Student: The target is the P/Homo B domain of leupeptin-inactivating enzyme 1 from Streptomyces exfoliatus.

Its sequence is: VPPGQSFENTADVNVPDSPAAAVSSPITVSGVTGNAPATTKVDVNIVHTYRGDLVVDLVAPDGTVYNLHNRSGGSADNLVQTYTVNASSEVANGVWNLRVKDTAAQDVGYINSWKITF

The starting minibinder is: RPEHPSLFLQYPVGASKEEIKEKIEKMKKDAKEMKDPKEKKAFMELVDKMLKSDESPDVIAKENGFDVEVTEVQNGKEPMININITLRQ

Predicted starting complex, target first:
Amino acid sequence: VPPGQSFENTADVNVPDSPAAAVSSPITVSGVTGNAPATTKVDVNIVHTYRGDLVVDLVAPDGTVYNLHNRSGGSADNLVQTYTVNASSEVANGVWNLRVKDTAAQDVGYINSWKITF
Amino acid sequence: RPEHPSLFLQYPVGASKEEIKEKIEKMKKDAKEMKDPKEKKAFMELVDKMLKSDESPDVIAKENGFDVEVTEVQNGKEPMININITLRQ
């Protein structure tokens, strides 16, 4: 299995204004032997007018939640960041989801893309 | 909406002071990218104080007039300390 395998979803997913439920963007991972590494990389590209309202989670195939972003950044727009996640307890193959919730009114956006790298 | 701009700091329970400072450096990016000059100034000054001190970040934030929420949560399969630092209105 080649090191540094990447899987990406480039489809736009609307993040509606609060109080809407969280939205999810799936990535189906296949062909990766064993567990995710402790150095799992998640690249996030969310277009938004106020990233300080966002809560962003990585959801593993078994449903385990890894919080990546929790209402940080105030008036900064867009969330374009790379996160390192110790997902070493997770089997890599399966459906991973990026889950995004806007926790305050007035601002909208969308998941532009995201990528998980093992 | 009442605006409550915040920074978020997360590290494992038992993290070294070095690891905590690395997380503060990453949190600095959020402060630096704030568009509102009032909130940017306040949070950048706070982060600089945190980087210069060995005191815990929640203590420094509280002493400097920020609202601070500290929680221990399960993040993935690992216990983490979450600190949300909110600018008082």

Tutor: All structures and binding outcomes here are predictions, untested by experiment.

Student: What does E39→T in the binder's second helix do?

Tutor: It gives a predicted loss. Glutamate hydrogen bonds to the backbone and side chain of target S75, while threonine, probably too short, makes no steady contact. The starting design remains the current lead.

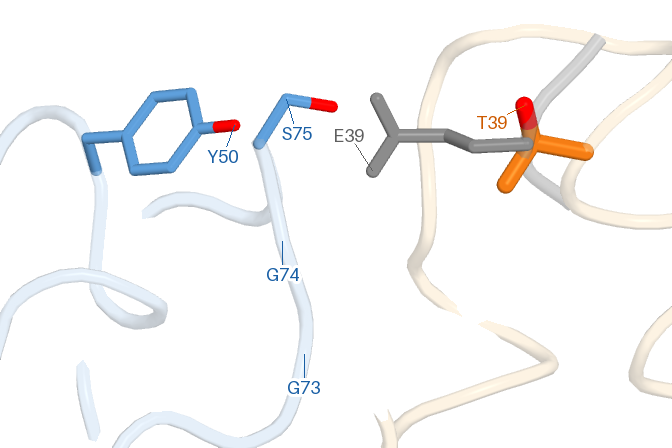
E39→T near target Y50, G73, G74 and S75, with the old side chain gray, the new one orange and target residues blue. The close-ups each come from a single predicted structure, whose polar contacts are dashed; the discussion ignores those that don't recur across predictions.

Student: And E3→K, in the binder's opening loop?

Tutor: That is predicted to be neutral and is not kept. Lysine still rests against target Y50, adding salt bridges to D53 and D107 and a hydrogen bond to A105's backbone. The charges match, yet bring no net benefit.

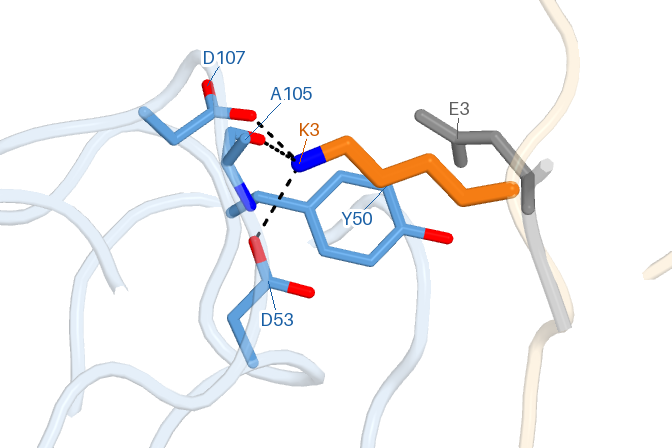
E3→K with target Y50, D53, A105 and D107.

Student: What about S6→T and L9→I in the first strand?

Tutor: No change is predicted, so neither is adopted. Binder position 6 bonds to target G73 backbone to backbone, which either residue can do, and position 9 has no steady target contact.

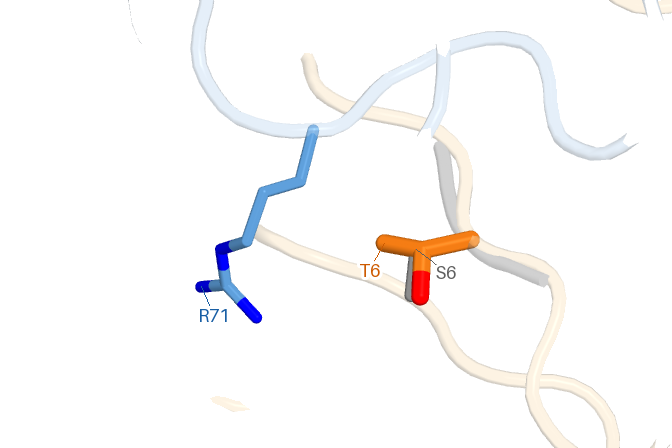
S6→T near target R71.

Student: Suppose F8→G in that strand comes with A31→V and K52→E in the helices.

Tutor: The set is predicted to be neutral and is left behind. Glycine gives up the ring's packing against target N70 and S72 but keeps the backbone hydrogen bond to S72. Neither helix position engages the target.

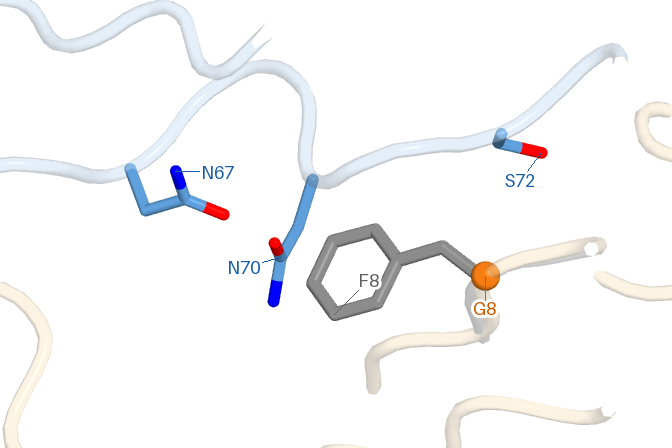
F8→G with target N67, N70 and S72.

Student: How about E3→K with F8→E?

Tutor: The prediction is level, so the current lead stands. Binder K3 again pairs with target D53 and D107, and glutamate trades ring packing for a hydrogen bond to target N70's backbone. Meanwhile binder D30 loses target S72, perhaps offsetting those additions.

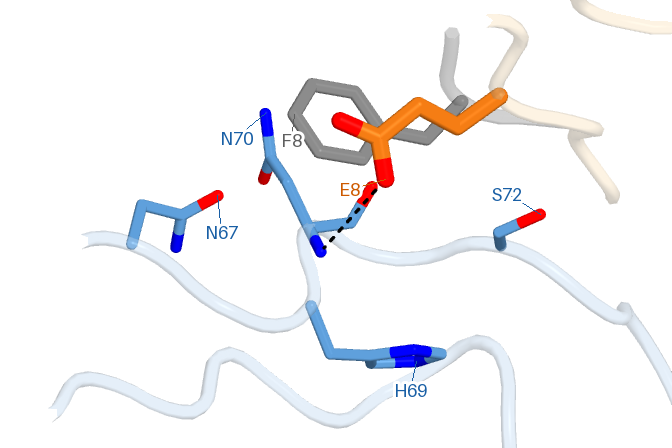
F8→E with target N67, H69, N70 and S72.

Student: What of D30→N and E33→V in the first helix, with M34→W just beyond?

Tutor: They are predicted to destabilize the complex. Both acids form salt bridges with target R51, which their uncharged replacements cannot do. The binder shifts, with the new residues lying along target G73 to A76. Lost charge pairing is a plausible cause, though no mutation is isolated.

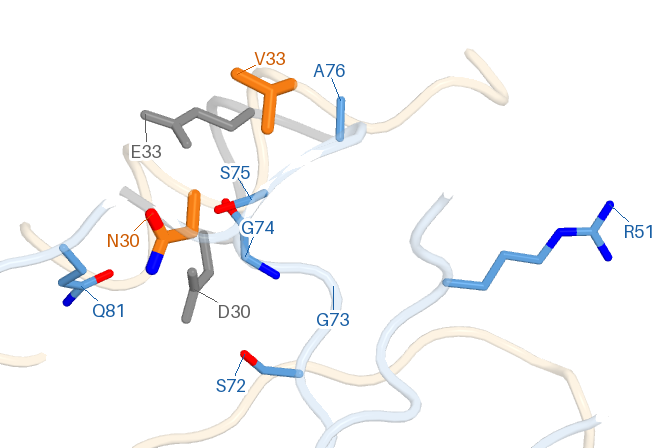
D30→N and E33→V with target R51, S72 to A76, and Q81.

Student: And K26→I, in the same helix?

Tutor: This is a predicted gain and becomes the current lead. Lysine has no steady target contact, and isoleucine only grazes target Q81, so the contacts do not explain the improvement.

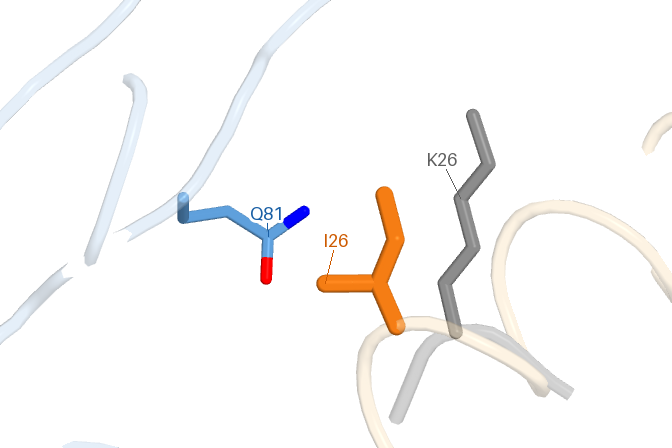
K26→I beside target Q81.

Student: What happens with D30→Q, E63→K in the third helix and K77→G in a loop?

Tutor: Together they are predicted to be deleterious. Glutamine keeps a hydrogen bond to target S72 but lacks the R51 salt bridge. Glycine loses lysine's bridges to target D62 and E90 and its packing against T64. Either loss could matter; binder position 63 makes no steady contact.

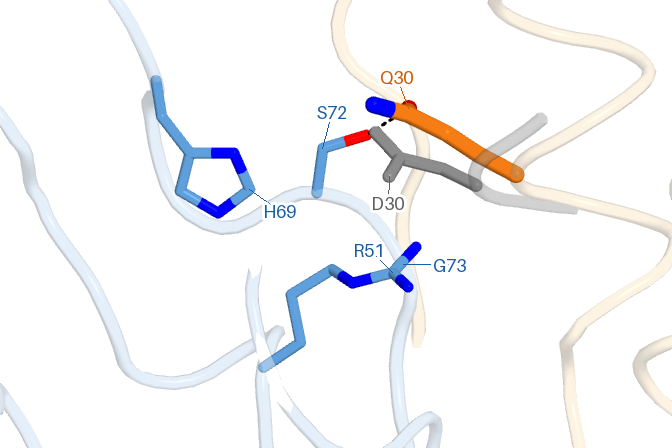
D30→Q with target R51, H69, S72 and G73.

Student: What does F8→W do?

Tutor: It is predicted to be neutral, and phenylalanine stays. The larger ring extends packing from target H69 and N70 to L68 and S72, without evident reward.

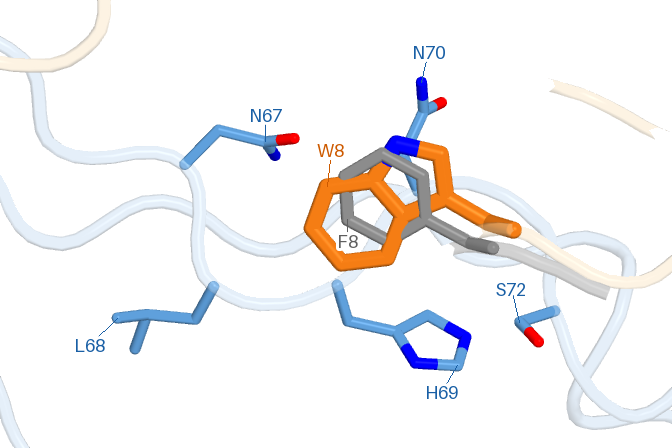
F8→W with target N67 to N70 and S72.

Student: And F8→G, D30→Q and M34→I together?

Tutor: The predicted loss is large. The binder cannot be placed reliably, so there are no new contacts to interpret. Glycine at position 8 is tolerated in an earlier step, which casts suspicion on the other mutations, facing target R51 and G73, or on the combination.

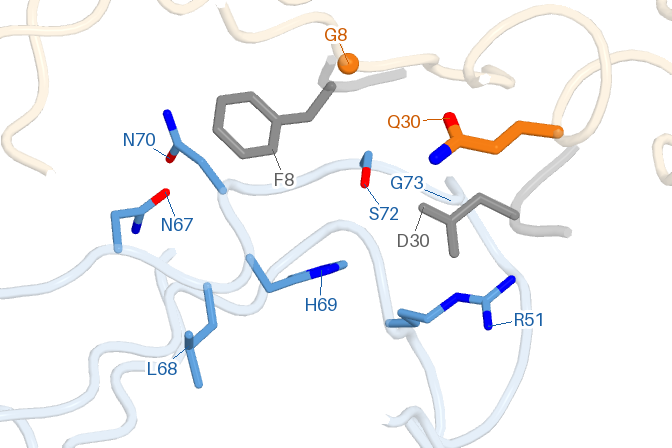
F8→G and D30→Q with target R51, N67 to N70, S72 and G73.

Student: How do K17→E and I26→K in the first helix fare with E78→Q in the third strand?

Tutor: They are predicted to destabilize the complex. Glutamine gains a hydrogen bond to target N86, but binder residues 75 to 77 lose contacts with target N67, V65 and D62. Binder position 17 stays unengaged. Undoing the favorable isoleucine may contribute.

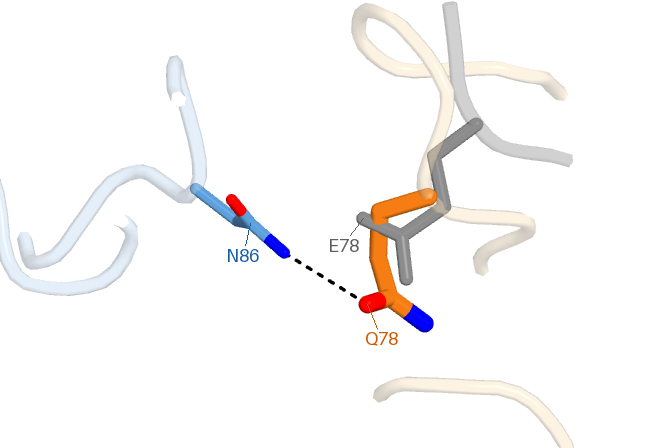
E78→Q beside target N86.

Student: What about F8→D with the loop mutation D36→L?

Tutor: The pair is predicted to be neutral and is not retained. Aspartate hydrogen bonds to target N70, and leucine lies against target S75, bonding to it through its backbone. Elsewhere binder K77 loses target D62 and T64.

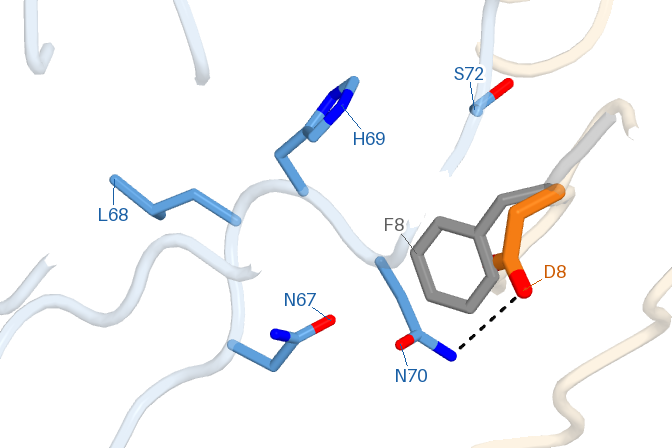
F8→D with target N67 to N70 and S72.

Student: And F8→L alone?

Tutor: That is predicted to be deleterious. Leucine keeps the backbone bond to target S72 but loses packing against H69 and N70. Glycine also lacks that packing and is tolerated in one combination, so the contacts do not fully explain this.

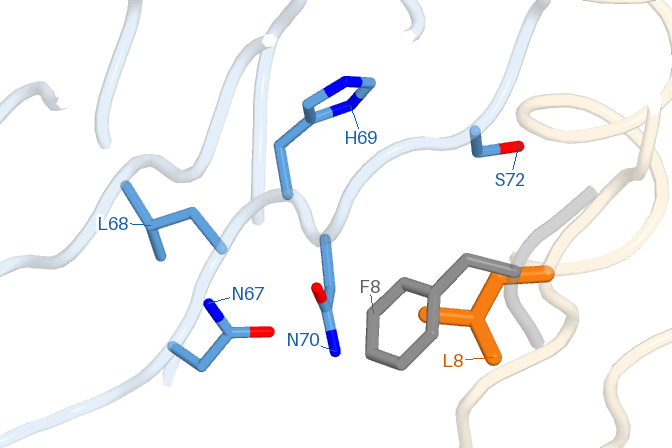
F8→L with target N67 to N70 and S72.

Student: Suppose P2→S in the opening loop accompanies S6→T.

Tutor: This step is predicted to be beneficial, and both join the current lead. Serine hydrogen bonds to target D53 through its side chain and backbone; proline has neither a hydroxyl nor a backbone NH. Binder R1 also settles against target Y50, A105 and Q106. Threonine keeps the bond to target G73. The contacts point toward serine, but it is never tried alone.

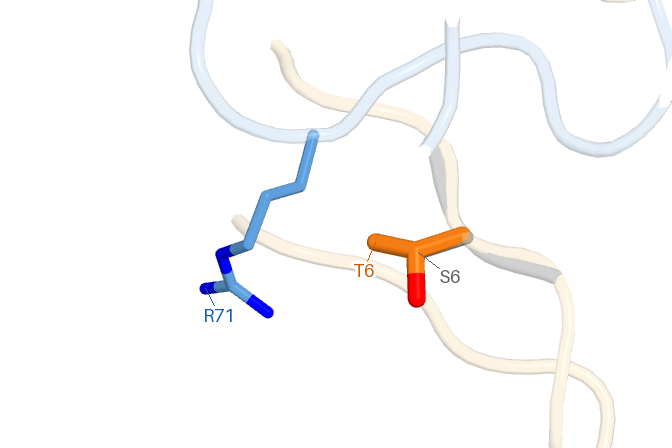
S6→T near target R71.

Student: What does R1→Y do at the binder's tip?

Tutor: It brings a predicted loss. Tyrosine retains packing against target Y50 and the backbone bond to A105, but merely touches D107 where arginine forms a salt bridge. The positive charge probably matters.

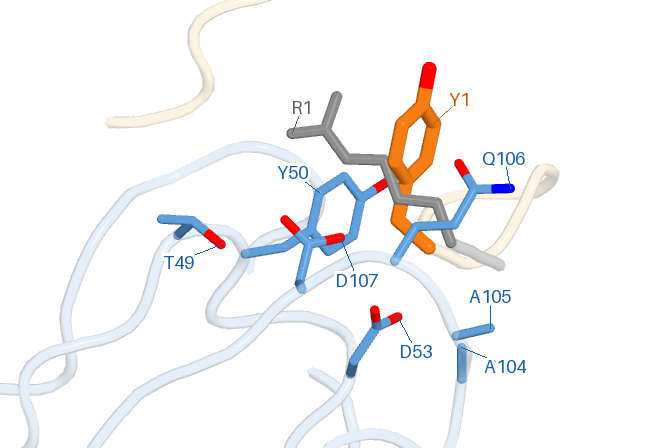
R1→Y with target Y50, D53 and A104 to D107.

Student: And the loop mutations H4→N and D36→K, with Q74→M in the second strand?

Tutor: They give a slight predicted gain and enter the current lead. Asparagine makes no steady contact, lysine only brushes target S75 where aspartate has a backbone bond, and methionine skims target V65. Some contacts elsewhere disappear, so the source of the gain is unclear.

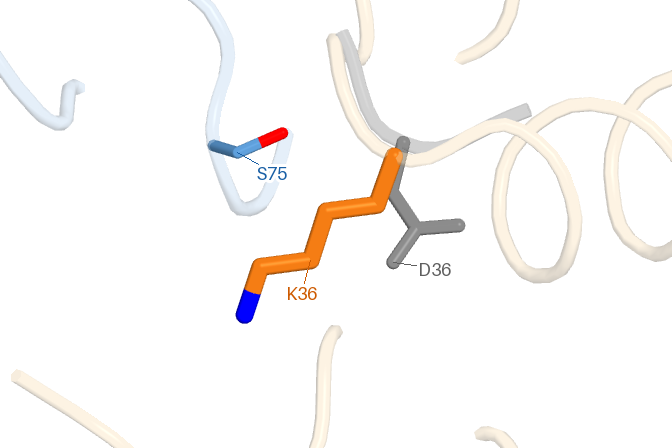
D36→K beside target S75.

Student: What about T71→E, also in the second strand?

Tutor: It is predicted to be neutral and is not carried forward. Neither residue has a steady partner on the target.

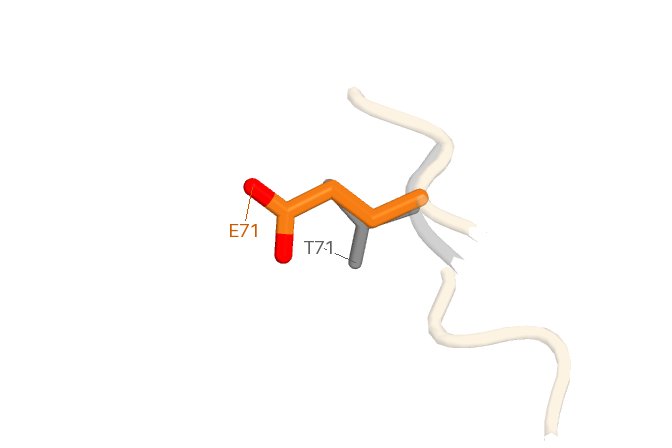
T71→E, with no target residue near enough to draw.

Student: How do D30→T and M34→A fare?

Tutor: A loss is predicted. Threonine lacks aspartate's salt bridge to target R51 and hydrogen bond to S72, while alanine gives up methionine's packing against target G73. Every step replacing binder D30 fares worse, though always with other mutations present.

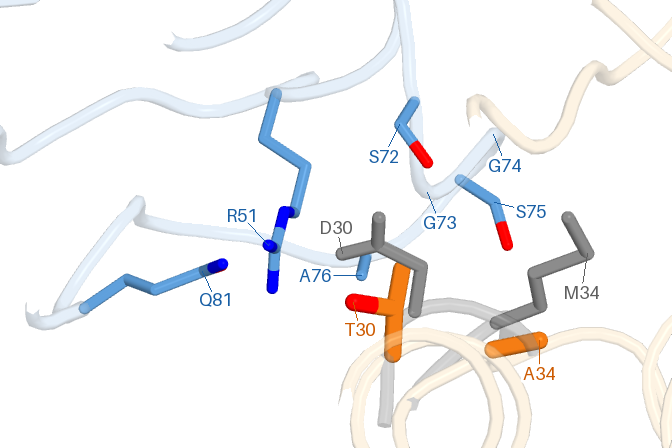
D30→T and M34→A with target R51, S72 to A76, and Q81.

Student: And the loop mutations K35→Y and G76→D?

Tutor: They are predicted to destabilize the complex greatly. Tyrosine stays on target S75 but replaces the salt bridge to D77 with a hydrogen bond and packing. Aspartate loses glycine's light touch on target T64 to Y66, and neighboring binder N75 lets go of target Y66 and N67. The lost charge, a loop that needs glycine, or both could be responsible.

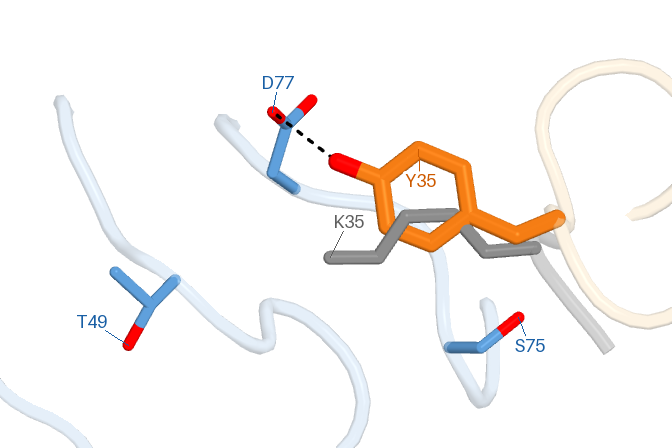
K35→Y with target T49, S75 and D77.

Student: Which design comes out best overall?

Tutor: The current lead, carrying P2→S, H4→N, S6→T, K26→I, D36→K and Q74→M. It shows a large predicted gain over the start, with moderate confidence in its modelled interface.

Its sequence is: RSENPTLFLQYPVGASKEEIKEKIEIMKKDAKEMKKPKEKKAFMELVDKMLKSDESPDVIAKENGFDVEVTEVMNGKEPMININITLRQ

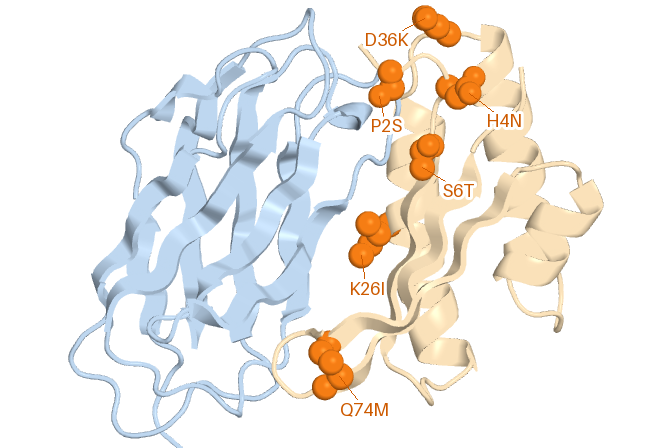
The final complex, with the target pale blue, the binder pale orange and side chains that differ from the start as orange spheres.

Student: So what does this target want from a binder?

Tutor: The predictions favor well-placed charges: binder R1 against target D107, binder D30 and E33 against target R51, and binder K35 against target D77. Only R1 is probed alone. They also favor a small hydrogen bonding residue at binder position 2 for target D53, isoleucine over lysine at 26, methionine at 34 beside target G73, and glutamate over threonine at 39.

Binder positions 6 and 8 hold target G73 and S72 through their backbones, and their side chains have some latitude, although leucine at 8 is disfavored. Binder N75 lies along target Y66 and N67, and keeping glycine next to it looks safest. The predictions argue against neutralizing the charged anchors, and against assuming that extra contacts, such as those from lysine at 3 or tryptophan at 8, make a better design.